# An antibody Fv against a bacterial CoA-binding domain

A lone tyrosine sat at the end of a helix in our target, a bacterial CoA-binding domain-containing protein, offering a ring to lean on and a hydroxyl for hydrogen bonding.

The target sequence: MAILIDETKRVLVQGITGREGRARTKLMREYGTNVVAGVTPGKAGQTVLGVRVFNTPQDAVKAVGSIDISVLFVPADWD

The starting Fv: VH: EVQLVESGGGLVQPGGSLRLSCAASGFTTSVSSYHWVRQAPGKGLEWVASIFTKTGRASYADSVKGRFTISADTSKNTAYLQMNSLRAEDTAVYYCARLAFGVVTESLRLKIDFYWGQGTLVTVSS VL: DIQMTQSPSSLSASVGDRVTITCRASQSDSWDFAWYQQKPGKAPKLLIYSVSYLESGVPSRFSGSRSGTDFTLTISSLQPEDFATYYCQQFEVGLGITFGQGTKVEIK

Co-folded model of the target and the binder:
Amino acid sequence: MAILIDETKRVLVQGITGREGRARTKLMREYGTNVVAGVTPGKAGQTVLGVRVFNTPQDAVKAVGSIDISVLFVPADWD
Amino acid sequence: EVQLVESGGGLVQPGGSLRLSCAASGFTTSVSSYHWVRQAPGKGLEWVASIFTKTGRASYADSVKGRFTISADTSKNTAYLQMNSLRAEDTAVYYCARLAFGVVTESLRLKIDFYWGQGTLVTVSS
Amino acid sequence: DIQMTQSPSSLSASVGDRVTITCRASQSDSWDFAWYQQKPGKAPKLLIYSVSYLESGVPSRFSGSRSGTDFTLTISSLQPEDFATYYCQQFEVGLGITFGQGTKVEIK
């Protein structure tokens, strides 16, 4: 089951710093999705396309407030 | 539930103009991206133009650049394709597609959906 | 620009056959990659999204996979309703949609 993302939803992107995460964040922002924070463990302090990156979802919530939807990008390949 | 309906197709002489419409209904989003894709008789799918309604940014295939203009009216949930200087090779069924994002609740993965209309036929012939 | 090379352009198969269709992308970027089925006179129908996930209502005989820049659609046991043309599709951020050339699957 999929829940539609509209422009009123505050979105957290997990795995934002990977190739897929960067690409999908760029698409989401061009589309008009409200991406308020990213999470990648060990990458706090970075930004991706203007989105602040945190080590944990809890850190992100403390900094940016409520999150309505979380999106996860997992590297797919194991060549 | 969600639906896209293309209209405005028809028969036109070379050098003529047509304006296609794509009316969207049942979507909860007011922003989106719209895409026109055409298919000439017996041929494959060819992307024509796209617009992101948030920014108004549009892009075009080289084959139509300078002749076609994509636009959108978000208040009407409708996209348009203005086609000028039509040529015989523009003859095709024109599909509208609209992007929608979802999240799969079980996995939290992004699902990128394109919703398609049923197409409208454009015939460019003397 | 990303190029998509789909093969074969057509194939003939019998009901029950395993069918494999391949698309090769010129780059191994993080793309949204999908497979569509199209029957004459109809709009394309989504089969597989995000490389390997089945769309709702699509039979489990369809599967998608990736190895590097090679993307594969497999029909494990072809059925009469599967005779159609199949397209791979990429979506590049901020740009248009790229389709493969199509593969027509015909009854032998």

That tyrosine was Y31. Beside it, CDR-H3 paired with the target's backbone like an added strand, while charged side chains reached target R24 and E30.

All the structures and binding outcomes come from computation, so experiments might tell a different story. Numbering runs sequentially along each chain, not by an antibody scheme. I call binder residues heavy or light; unlabelled ones are the target's. Each round mutated the best design so far, the incumbent.

## Round 1: heavy T28N/R109Y, light S30Q

The predicted verdict on this variant was an impaired binder. In CDR-H3, heavy Y109 settled against V74, but its neighbor heavy L110 lost F73, perhaps a poor trade.

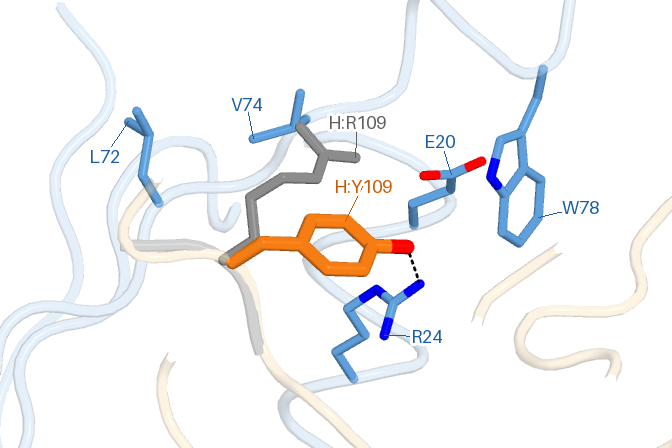
Heavy R109Y near L72 and V74, with the old side chain gray, the new one orange and target residues blue. The close-ups each come from a single predicted structure, whose polar contacts are dashed; only those that persist from model to model count as bonds in the text.

## Round 2: heavy F52Y/R109Y, light W31D

Here, modelled binding was weaker than the incumbent's. Heavy Y52 in CDR-H2 kept Y31 but gave up L27 and E30, and heavy R57 lost its salt bridge to E30. Light D31 in CDR-L1 put a negative charge near E20, probably repelling it.

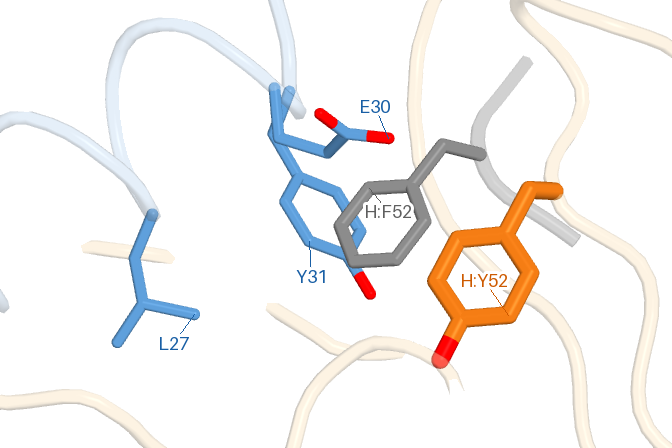
Heavy F52Y beside L27, E30 and Y31.

## Round 3: heavy V103A, light S30D

This variant was predicted to bind far worse. Heavy A103 kept the backbone hydrogen bond to I3 but lost valine's contacts with I5 and I69, suggesting that strand pairing needed hydrophobic support. Light D30 only grazed R24.

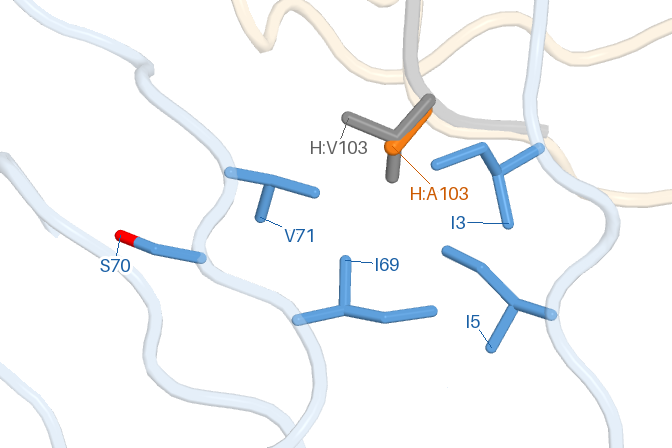
Heavy V103A among I3, I5 and I69.

## Round 4: heavy T105V/L110P

Once these mutations went in, computed binding became far weaker. Heavy P110 abandoned R24 and M28, and proline may also have strained the loop. Heavy V105, lacking a hydroxyl, lost the side-chain hydrogen bond to the M1 backbone.

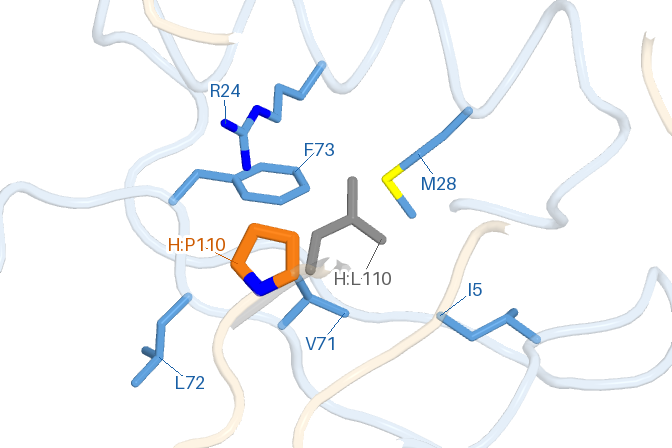
Heavy L110P near R24, M28 and F73.

## Round 5: heavy L99I/V103I

The prediction for this pair: an impaired binder. Heavy I99 still touched Y31, but its backbone hydrogen bond disappeared, and heavy I103 exchanged I5 for V71. Shape seemed to matter even among similar hydrophobes.

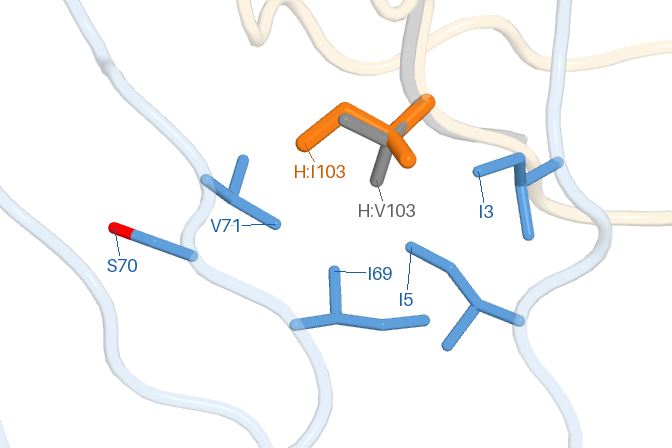
Heavy V103I among I5, I69 and V71.

## Round 6: heavy E106D/L110W

This variant's predicted binding fell far below the incumbent's. The shorter heavy D106 no longer reached the M1 backbone. Heavy W110 kept leucine's partners and added L27, so any penalty for its bulk was not evident in the contacts.

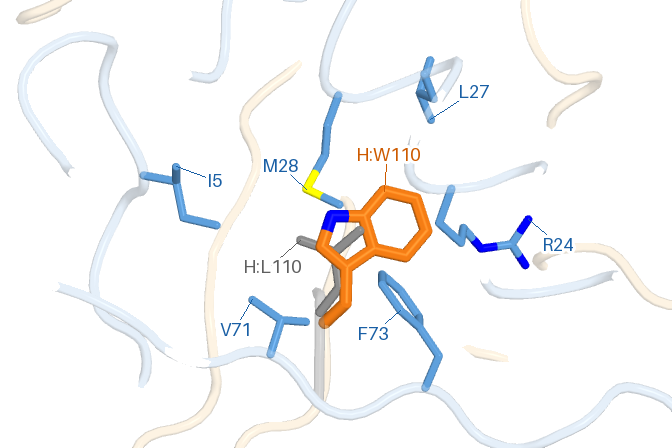
Heavy L110W near R24, L27, M28 and F73.

## Round 7: heavy G102E/L110F

This variant was predicted to bind better, and became the incumbent. Heavy E102 lay along A2, I3 and L4, where glycine had offered little. Heavy F110 added I5 and V71 to leucine's partners, plausibly filling the hydrophobic space between helix and strand. Either mutation could have been responsible.

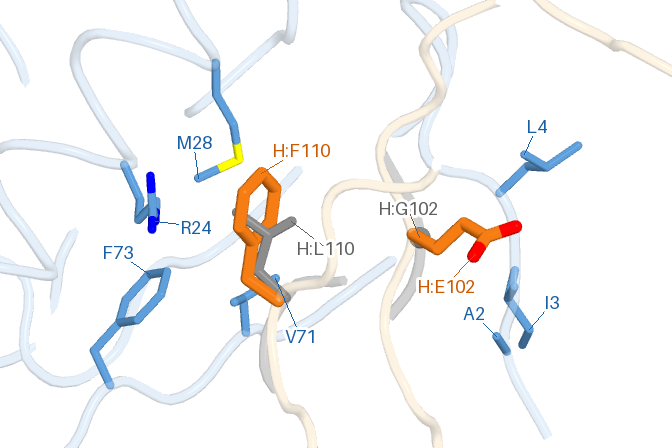
Heavy G102E/L110F with A2, I3, L4, M28, V71 and F73.

## Round 8: heavy L99G/S107F/F110M

With these introduced, the modelled binder became far weaker. Heavy G99 had no side chain to rest on Y31, heavy M110 lost I5 and V71, and heavy F107 merely brushed L72, as serine had. Lost hydrophobic contact was a likely cause.

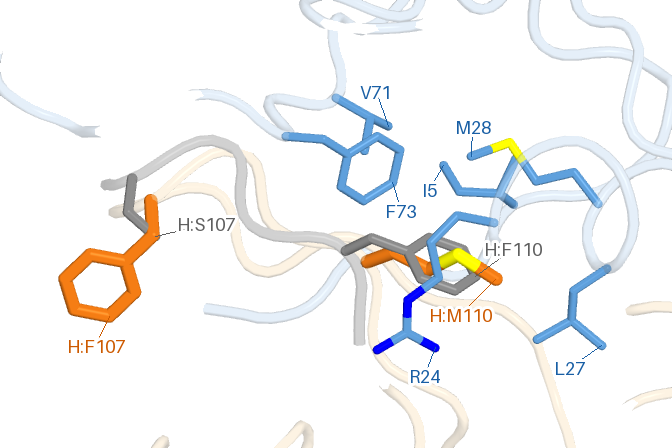
Heavy S107F/F110M with I5, M28, V71 and F73.

## Round 9: heavy G26R/T28V/V103A

The computed verdict was an impaired binder. In CDR-H1, heavy R26 found no lasting partner and heavy V28 forfeited a hydrogen bond to D6. Heavy A103 touched I5 but lost I69 and V71, apparently too short to reach them.

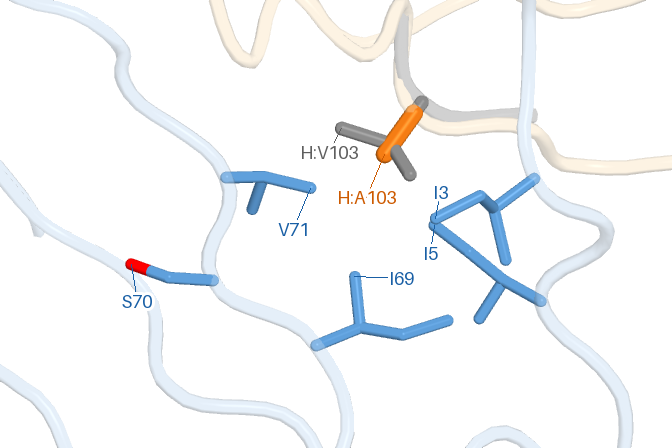
Heavy V103A near I5, I69 and V71.

## Round 10: heavy S32I/F101K

For this pair, predicted binding was far weaker than the incumbent's, and no reliable arrangement of the complex emerged. Heavy S32 had only skimmed Y31, but heavy F101 had nestled among I5, L27, M28 and Y31, where burying lysine's charge would probably be costly.

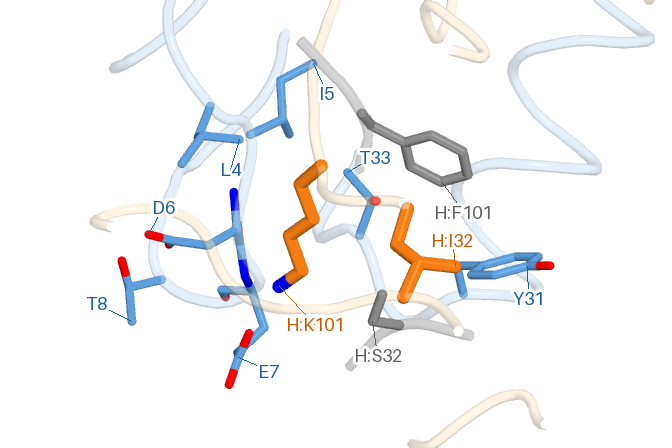
Heavy S32I/F101K laid onto the earlier design's pose, near I5 and Y31.

## Round 11: heavy V103I/L108F

This variant was expected to bind far worse. Heavy I103 retained valine's contacts. Heavy F108, however, lost leucine's close fit along S70, V71 and L72 and the backbone bond to L72, as though the ring had pried the strands apart.

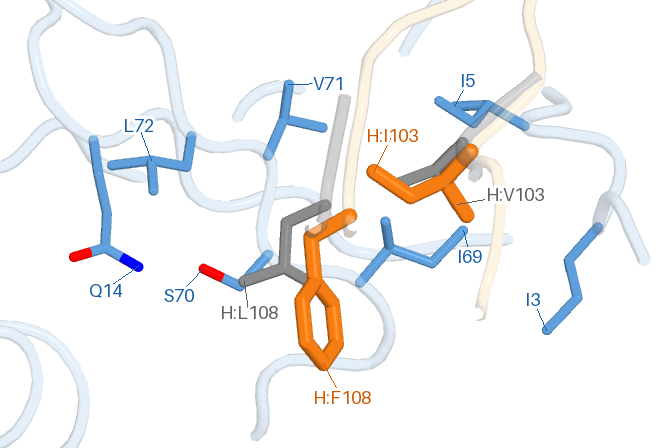
Heavy V103I/L108F along I69, S70, V71 and L72.

## Round 12: heavy F52I, light G96T

Once these were introduced, the design became a tighter predicted binder and the new incumbent. Heavy I52 met both E30 and Y31, where phenylalanine had by then held only Y31, so its branched shape may have suited the helix. Light T96 in CDR-L3 made no lasting target contact, though it could have acted indirectly.

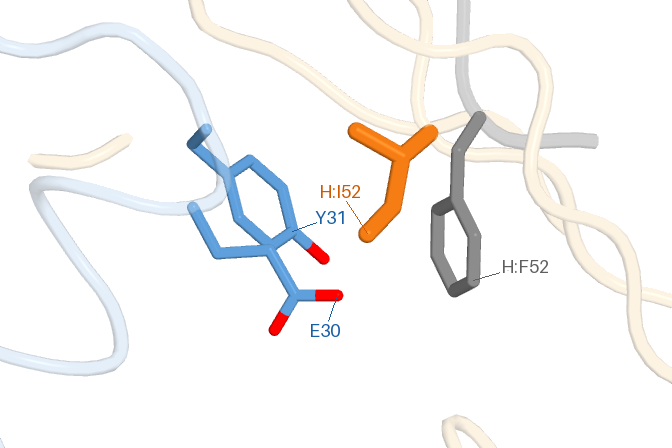
Heavy F52I beside E30 and Y31.

## Round 13: heavy E106Y/F110Y

The modelled verdict: a greatly impaired binder. Heavy Y106 lost the hydrogen bond to M1. Heavy Y110 kept phenylalanine's partners but may have buried a hydroxyl unfavorably, and heavy F101 lost contact with M28.

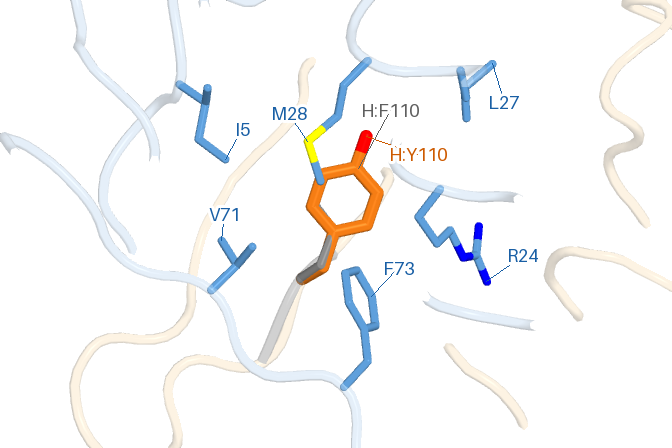
Heavy F110Y among I5, R24, M28 and F73.

## Round 14: heavy F101Y/V103N

Computed binding here was far weaker than the incumbent's. The Fv could not be placed with confidence, leaving its contacts unknown. Both mutations added polar groups at positions that had faced hydrophobic residues, a plausible reason.

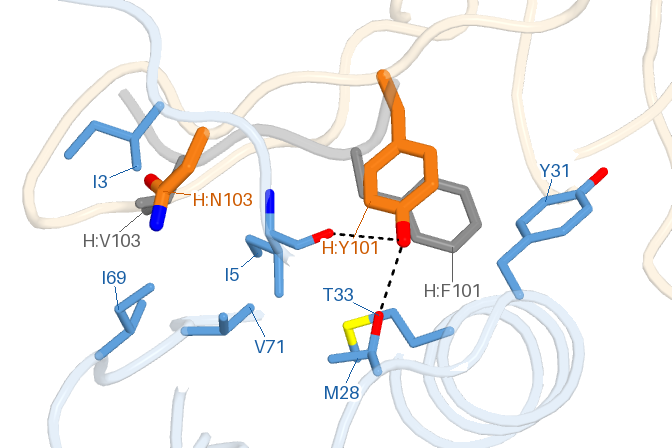
Heavy F101Y/V103N with I5, M28, Y31, I69 and V71.

## Round 15: heavy V103A, light W31F

This variant bound worse, by prediction. Light F31 kept the backbone bond to R24 while trading L27 for A23. Heavy A103 again fell short of I69 and V71, consistent with a need for more bulk there.

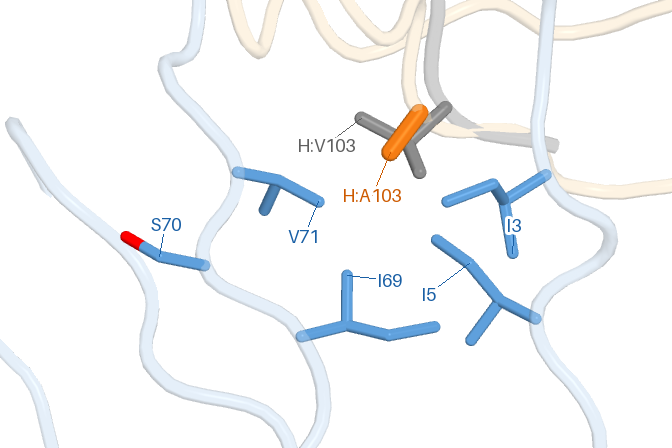
Heavy V103A near I3, I69 and V71.

## Round 16: heavy T29H/I52S, light W31L

With these in place, predicted binding weakened. Light L31 preserved tryptophan's contacts, but heavy H29 lost a hydrogen bond to E7. The small heavy S52 left E30 and Y31, and the heavy R57 salt bridge vanished, probably loosening the hold on the helix.

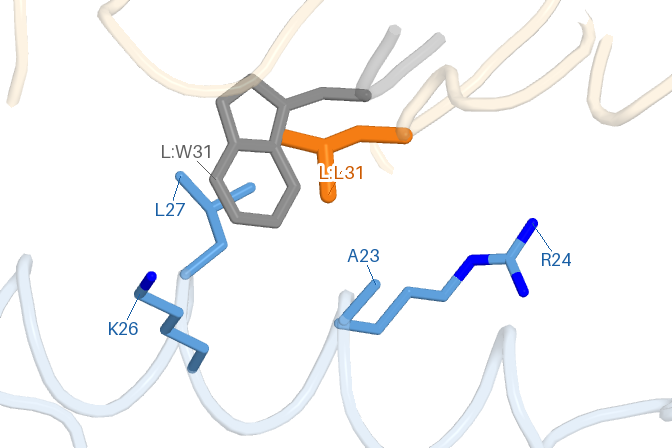
Light W31L beside A23, R24 and L27.

## Round 17: heavy R109Y, light F91I

The predicted verdict was a severely impaired binder. Heavy Y109 gained contacts from L72 through P75, while heavy L108 lost V71 and light I91 lost a glancing touch on Y31. These contacts did not explain so large a drop.

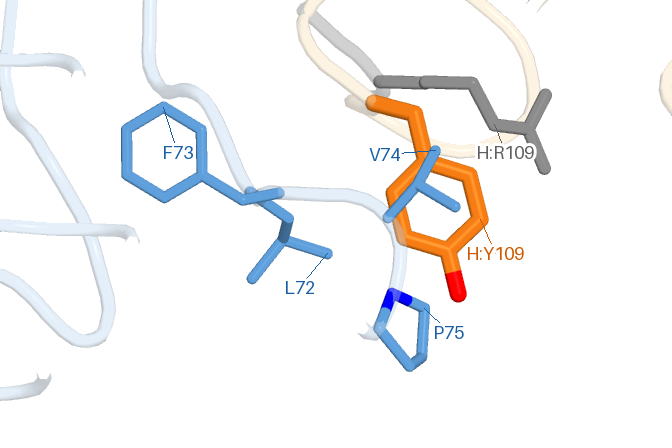
Heavy R109Y along L72, F73, V74 and P75.

## Round 18: heavy T29S/R57K, light V93F

This variant's modelled binding was stronger than the incumbent's, and it took over. Heavy S29 kept the hydrogen bond to E7, and heavy K57 the salt bridge to E30. Light F93 had no steady partner, but the backbone of neighboring light G94 gained a bond to Y31, possibly through a shift in CDR-L3.

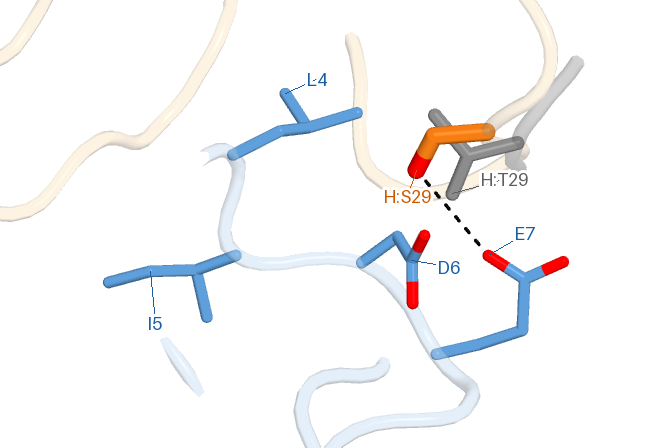
Heavy T29S beside D6 and E7.

## Heavy T29S/F52I/R57K/G102E/L110F, light V93F/G96T

Together, the mutations from rounds 7, 12 and 18 gave the best design, with a confidently modelled interface and far better predicted binding than the start.

Its sequence: VH: EVQLVESGGGLVQPGGSLRLSCAASGFTSSVSSYHWVRQAPGKGLEWVASIITKTGKASYADSVKGRFTISADTSKNTAYLQMNSLRAEDTAVYYCARLAFEVVTESLRFKIDFYWGQGTLVTVSS VL: DIQMTQSPSSLSASVGDRVTITCRASQSDSWDFAWYQQKPGKAPKLLIYSVSYLESGVPSRFSGSRSGTDFTLTISSLQPEDFATYYCQQFEFGLTITFGQGTKVEIK

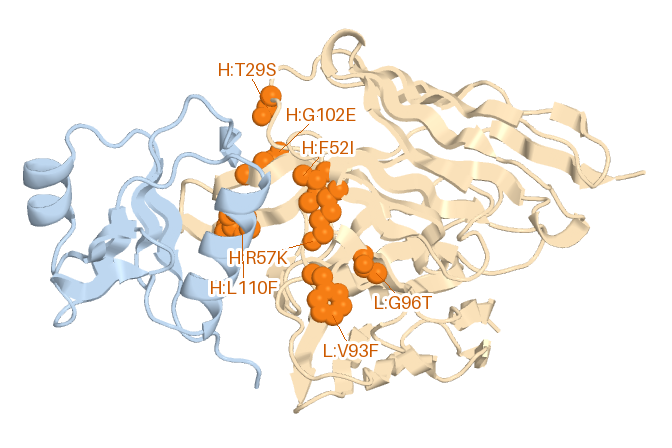
The final complex, with the target pale blue, the binder pale orange and mutated side chains as orange spheres.

So what did this target want? The predictions favored a CDR-H3 whose backbone paired with M1, I3, I5 and L72, supported by well-fitted hydrophobes: phenylalanine at heavy 101 and 110, valine at heavy 103, and leucine at heavy 99 and 108. They also favored glutamate at heavy 102, along the target's first strand, and at heavy 106, reaching M1.

Around that core, the favored design put a branched hydrophobe at heavy 52 against Y31, a positive charge at heavy 57 for E30, a negative one at light 32 for R24, and a small hydroxyl side chain at heavy 29 for E7.

Because mutations always came in groups, each preference is an inference. With that caution, the predictions argued against polar groups, proline or ill-fitting sizes at the core's hydrophobic positions, against tyrosine at heavy 109, and against an acid beside E20.